Q: An aspartate on one of the target's helices takes hydrogen bonds from the CDR2 loop of a nanobody. The target is a putative nucleic-acid-binding protein from Thermoanaerobacteraceae, implicated in transcription termination.

Its sequence: MKTKKVPMRMCLGCQQMKPKKELIRIVRRAKDSGVQVDLTGKVAGRGCYICRNVDCFEKAVKLKRIEKALEIPISEEIYQQLKREVQDEE

The starting nanobody: QVQLQESGGGLVQAGGSLRLSCAASGHTISDIAIGWFRQAPGKEREFVGAIRGFSGRTSYADSVKDRFTISRDNAKNTVYLEMNNLKPEDTAVYYCAAADLGAYRLRRLENYAYWGQGTQVTVSS

Folding the sequences together gives this model.
């Protein structure tokens, strides 16, 4: 019997391995280097992951981990865009 | 390992105020989440409110929103629950609890790994 593995990724905020489904993917799009939250998992580009909460997002931004992972500066405009899309789930 | 110590409970008349403290050790509160829960006799432990330690963002149960405020003092590694306009139905043992930075759904008691011993709050009419 084959055992299915749950896809795991590291959150850039808390630096813990988490099931991919519990994470938000942030992607630098291959086509134009724009940065967005990737709700589909299908956006082509370099991606990184954070937990679905404000603290992991803020910590990853403050420590430059998103910027380093995506190899692109996170401007104030991009930061505000991403911040609006990140929310704690109840 | 996180150790939590609640204090500040007591007897208060309806309409009064109390401030509870949750002193943490073993971790800085800026790297964890702290939740407040309460348990009245014969009832299940229920969510009161929580604070995310890095951002300071708070959330509250609907029953206490606008009356209770969570704050913190990072220098003392302590989280506070300020309770105003207290009602007899707020009578309970109040607990603080800690979850890691990446914890999910802070309203769910099962997502907290460490718990204080509780402090009794009694609101008389």
């Amino acid at each position: 019997m084959k055992t299915k593995k749950v896809p795991m990724r590291m959150c850039l905020g808390c630096q813990q391995m988490k099931p991919k489904k519990e994470l938000i993917r942030i992607v630098r799009r291959a086509k134009d280097s724009g940065v967005q939250v990737d709700l589909t998992g299908k956006v082509a580009g370099r991606g990184c992951y954070i937990c679905r909460n404000v603290d992991c997002f803020e910590k990853a931004v403050k420590l430059k981990r998103i910027e380093k992972a995506l190899e692109i500066p996170i401007s104030e405009e991009i930061y505000q865009q991403l911040k609006r899309e990140v929310q704690d789930e109840e | 390992q996180v150790q939590l110590q609640e204090s500040g409970g007591g007897l208060v008349q309806a309409g009064g105020s109390l401030r509870l403290s949750c002193a943490a050790s073993g971790h800085t509160i800026s790297d964890i989440a702290i939740g407040w829960f309460r348990q009245a006799p014969g009832k299940e432990r229920e969510f009161v409110g929580a604070i995310r330690g890095f951002s300071g963002r708070t959330s509250y149960a609907d029953s206490v929103k606008d009356r209770f405020t969570i704050s913190r003092d990072n220098a003392k590694n302590t989280v506070y629950l300020e309770m105003n306009n207290l009602k007899p139905e707020d009578t309970a043992v109040y607990y603080c609890a800690a979850a890691d930075l990446g914890a999910y759904r802070l309203r769910r008691l099962e997502n907290y790994a460490y718990w204080g011993q509780g402090t009794q709050v009694t609101v008389s009419s």

How do the two meet?

A: Every structure and binding outcome here is a prediction, with nothing measured. Numbering runs sequentially along each chain, following no antibody scheme. That aspartate is Asp55. Nearby, the binder's CDR1 pairs with target Lys59, while CDR3 reaches target Cys14, Cys56 and the acidic tail, Asp88 to Glu90.

Q: The first step swaps the binder's arginine 57 to tyrosine. Does it become less sticky?

A: No, it is predicted to be about equally sticky. The arginine rests against target Val54, which the tyrosine only grazes, suggesting that contact matters little. The starting nanobody remains the working design.

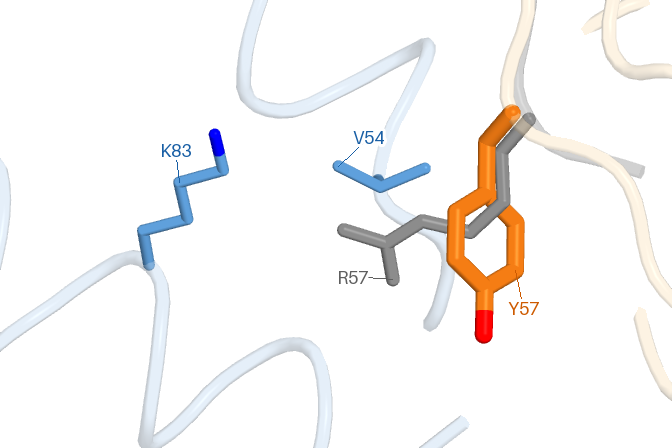
Arginine 57 to tyrosine near target Val54 and Lys83, with the old side chain gray, the new orange and target residues blue. Dashes in these pictures mark polar contacts in a single prediction; the text follows the consensus of the predictions, so the two can differ.

Q: Does glycine 102 to serine, in CDR3, lose or gain affinity?

A: It gains predicted affinity and is kept. Glycine only skims the target, whereas serine hydrogen-bonds to target Lys18 and makes a backbone hydrogen bond with target Asn53. A small hydroxyl seems to suit this spot.

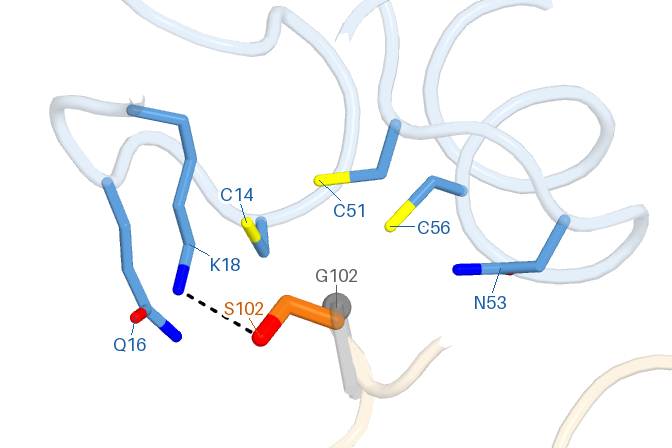
Glycine 102 to serine near target Lys18 and Asn53.

Q: Does serine 102 to aspartate compromise binding?

A: Yes, predicted binding suffers severely. No reliable pose emerges to replace the serine's bonds. Although target Lys18 is positive, the space may be too tight or enclosed for a carboxylate.

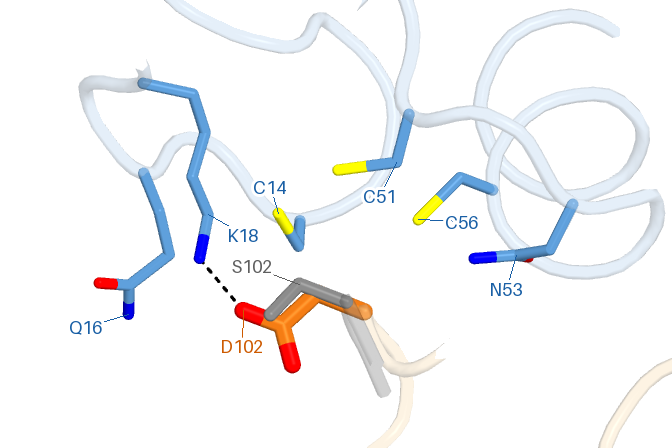
Serine 102 to aspartate near target Lys18 and Asn53.

Q: Do leucine 101 to methionine and alanine 103 to valine favour or disfavour binding?

A: They favour it in the model, and both join the working design. The longer, flexible methionine keeps leucine's packing against target Cys14, Asp55 and Cys56 and adds Lys59. Valine loses alanine's backbone bond to target Asn53. Neither swap can be credited separately.

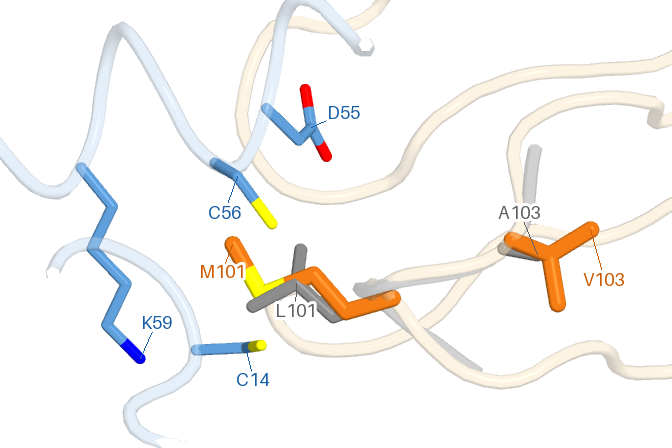
Leucine 101 to methionine and alanine 103 to valine, with target Cys14, Cys56 and Lys59.

Q: With serine 102 to glycine and arginine 105 to tyrosine, is the binder less sticky?

A: Yes, it is predicted to be. Glycine gives up the bonds to target Lys18 and Asn53, and tyrosine forfeits a salt bridge with target Glu89. Either loss could contribute.

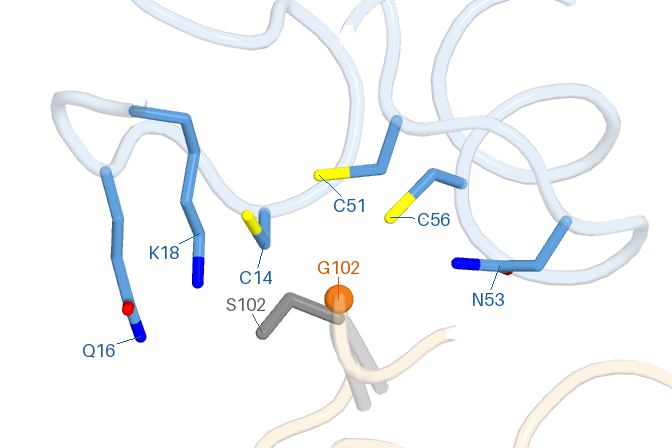
Serine 102 to glycine near target Lys18 and Asn53.

Q: What happens to affinity with serine 30 to asparagine and arginine 52 to methionine?

A: Computed affinity falls sharply. Position 30, in CDR1, makes no lasting contact either way. In CDR2, uncharged methionine packs against target Val54 and Asp55 but cannot replace the salt bridge to Asp88, the likelier cause. Binder Asp31 also loses target Lys59.

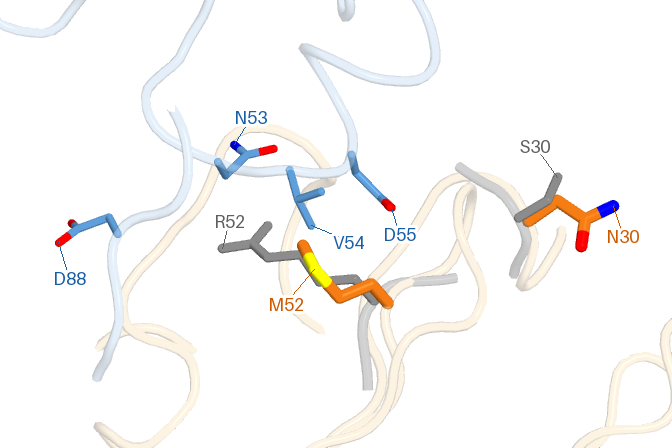
Serine 30 to asparagine and arginine 52 to methionine, with target Asp55 and Asp88.

Q: Do tyrosine 104 to arginine and arginine 105 to tyrosine compromise binding?

A: No, they strengthen predicted binding, and both carry forward. Where tyrosine only packed, Arg104 hydrogen-bonds to the backbone of target Arg52 and Gln87, despite the like charge of that arginine. Tyr105 trades a salt bridge for packing along target Asp88, Glu89 and Glu90. Binder Arg57 and Arg108 gain salt bridges to target Glu58 and Glu90, respectively. The benefit may depend on the pair.

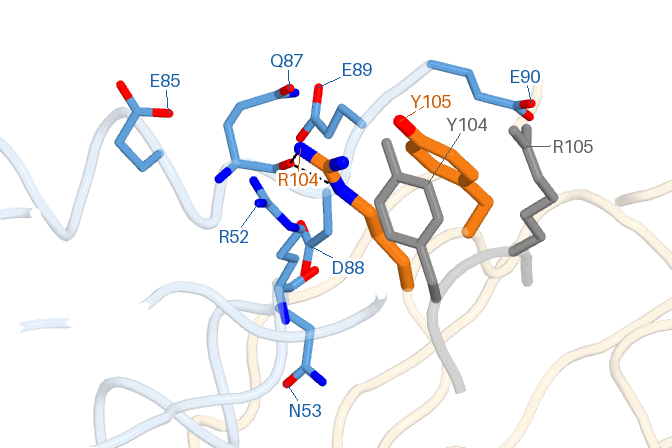
Tyrosine 104 to arginine and arginine 105 to tyrosine, with target Arg52 and Gln87 to Glu90.

Q: Is binding favoured by glycine 53 to serine with aspartate 100 to threonine?

A: It is strongly disfavoured in the prediction. Serine adds a hydrogen bond to target Asp55, and threonine bonds with target Gln16 through backbone instead. However, binder Asp31 loses target Lys59 and binder Met101 leaves target Cys14, so the loops may sit less well.

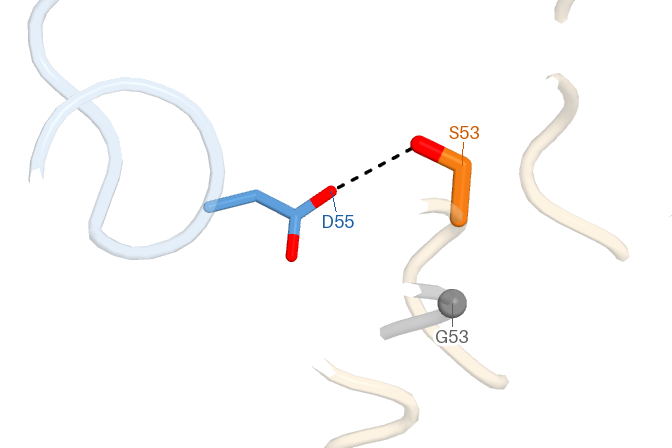
Glycine 53 to serine beside target Asp55.

Q: Do serine 102 to aspartate and arginine 107 to aspartate change stickiness?

A: The binder is predicted to be far less sticky, with no trustworthy pose. Asp102 already has that effect alone, so little can be inferred about Arg107, which only brushes target Glu90.

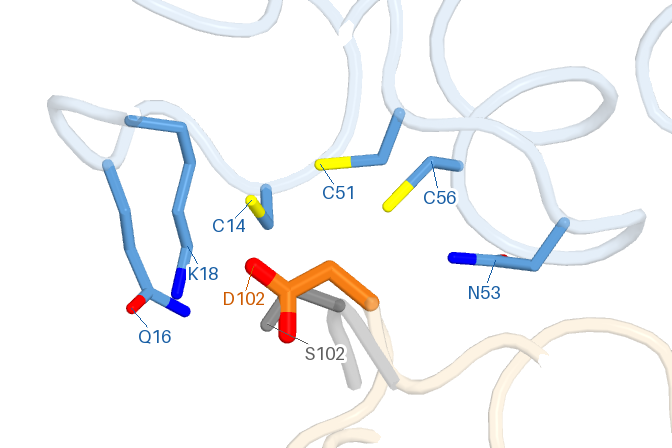
Serine 102 to aspartate, laid onto the earlier pose, near target Lys18 and Asn53.

Q: Is affinity lost or gained with glycine 53 to tyrosine and methionine 101 to threonine?

A: Much predicted affinity is lost. Tyrosine packs against target Asp55 and Cys56, while the shorter threonine loses those residues and Lys59, though it bonds to target Lys18. Crowding at 53 or thinner packing at 101 could be responsible.

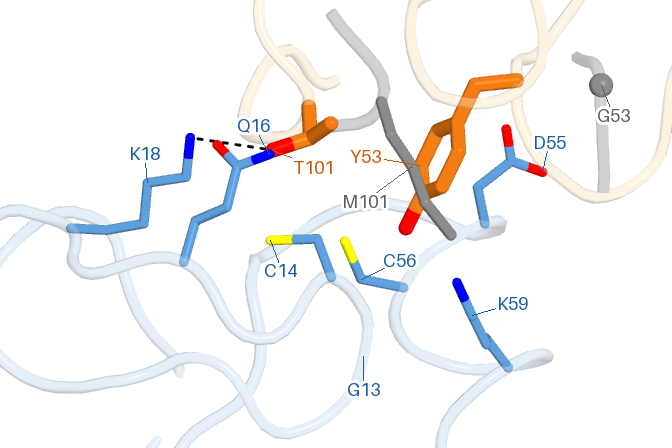
Glycine 53 to tyrosine and methionine 101 to threonine, with target Lys18, Asp55 and Cys56.

Q: Is binding compromised by tyrosine 105 to valine?

A: Yes, heavily, according to the model. Valine loses the ring's contact with the target's tail, and binder Arg104 loses both bonds to the target's backbone. The ring probably helps position its neighbour.

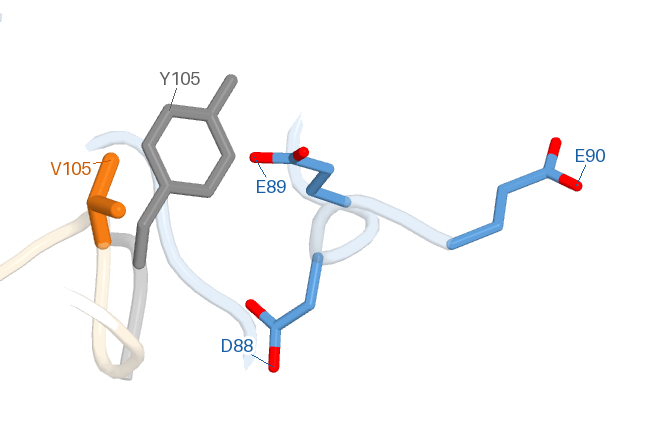
Tyrosine 105 to valine near target Asp88, Glu89 and Glu90.

Q: Do arginine 104 to lysine and tyrosine 105 to phenylalanine work for or against binding?

A: Against it, as modelled. Lysine still touches target Arg52 but loses the backbone bonds, and phenylalanine retains only target Glu90. Charge and a ring seem insufficient: arginine's multiple hydrogen-bond donors, tyrosine's hydroxyl or both may matter.

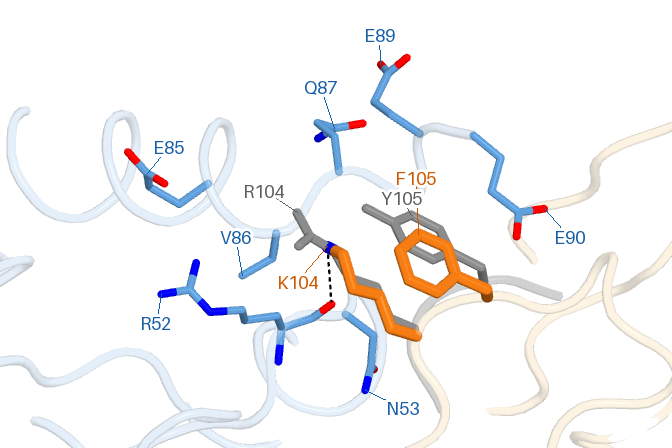
Arginine 104 to lysine and tyrosine 105 to phenylalanine, with target Arg52, Gln87 and Glu90.

Q: How sticky is the binder with aspartate 100 to serine and methionine 101 to lysine?

A: Much less so, by prediction. Serine drops the hydrogen bond to target Gln16, and lysine leaves methionine's patch around target Cys14 and Cys56. A positive charge between target Lys18 and Lys59 is plausibly unwelcome.

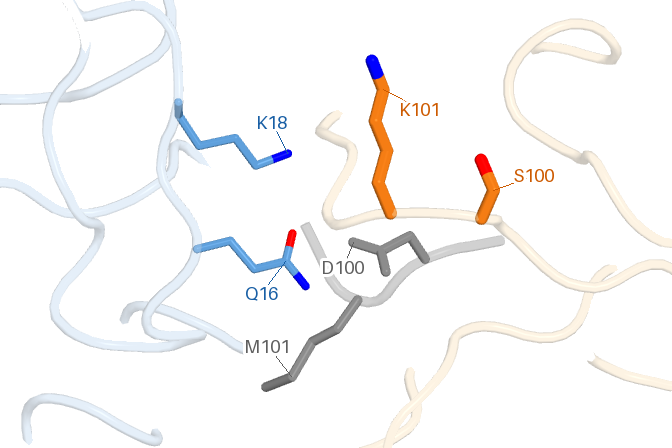
Aspartate 100 to serine and methionine 101 to lysine near target Gln16 and Lys18, with the old binder laid onto the new pose.

Q: Does arginine 52 to serine lose or gain affinity?

A: It loses a great deal of computed affinity. Serine hydrogen-bonds to target Asp55 but gives up packing along target Asn53 to Asp55 and the salt bridge to Asp88. As with methionine, the missing long, positive side chain is the likely reason.

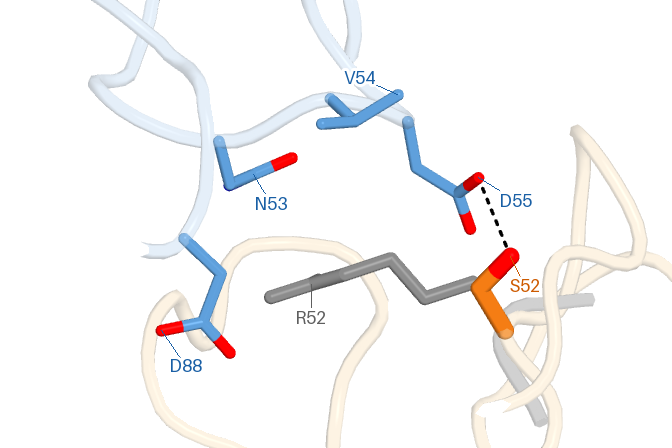
Arginine 52 to serine near target Asp55 and Asp88.

Q: Does serine 102 to proline compromise binding?

A: Yes, the predicted damage is large. Proline packs against target Cys14 and Cys56 but has neither a hydroxyl nor a backbone NH, and the bonds to target Lys18 and Asn53 vanish. Its rigidity may also distort CDR3.

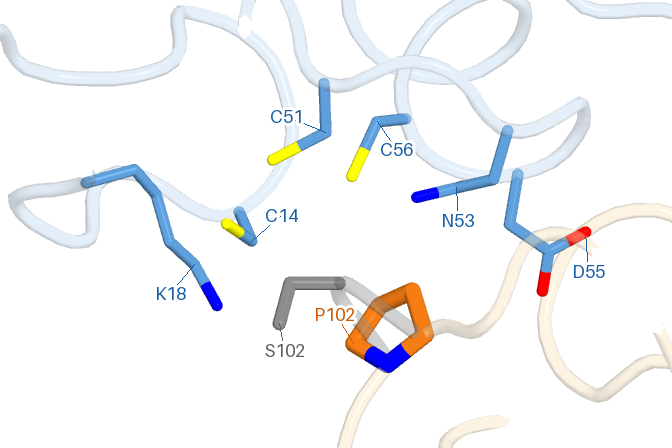
Serine 102 to proline near target Cys14, Lys18 and Cys56.

Q: Do arginine 57 to tyrosine and serine 102 to glycine favour binding?

A: They disfavour predicted binding. Tyrosine trades the salt bridge with target Glu58 for contact with target Asp88. Glycine keeps the bond to target Asn53 but loses Lys18. Earlier steps point toward the glycine, although Arg57 has since gained its bridge.

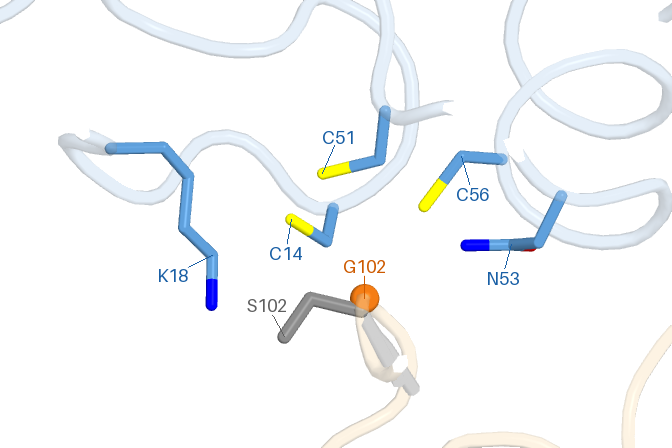
Serine 102 to glycine near target Lys18 and Asn53.

Q: Which design is best overall?

A: The working design carrying Met101, Ser102, Val103, Arg104 and Tyr105. It is predicted to bind far better than the start, with a confidently modelled interface.

Its sequence: QVQLQESGGGLVQAGGSLRLSCAASGHTISDIAIGWFRQAPGKEREFVGAIRGFSGRTSYADSVKDRFTISRDNAKNTVYLEMNNLKPEDTAVYYCAAADMSVRYLRRLENYAYWGQGTQVTVSS

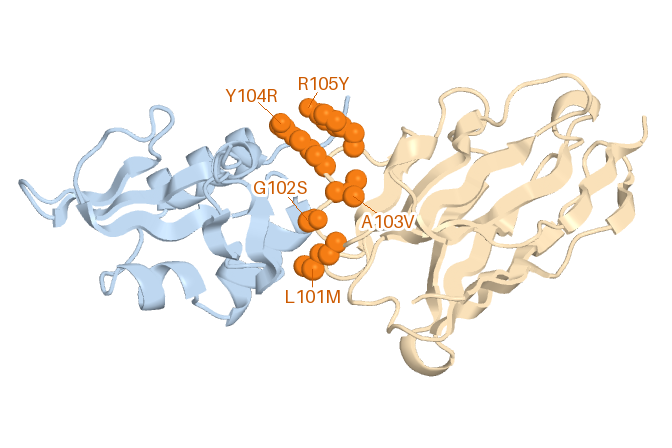
The final complex, with the target pale blue, the binder pale orange and changed side chains as orange spheres.

Q: What does this target want from a binder?

A: In CDR2, the predictions favour a long, positive Arg52 reaching target Asp88, with Gly53, Phe54 and Ser55 hydrogen-bonding to target Asp55. In CDR3, they favour flexible, hydrophobic Met101 against the target's cysteines, small, polar Ser102 between target Lys18 and Asn53, and Arg104 with Tyr105 along the target's tail. The binder's Asp31, Arg57, Asp100 and Arg108 add supporting polar contacts.

They argue against aspartate or proline at 102, serine at 52 and valine at 105. Enlarging Gly53, or putting threonine or lysine at 101, also looks unfavourable, though those swaps appear only in pairs.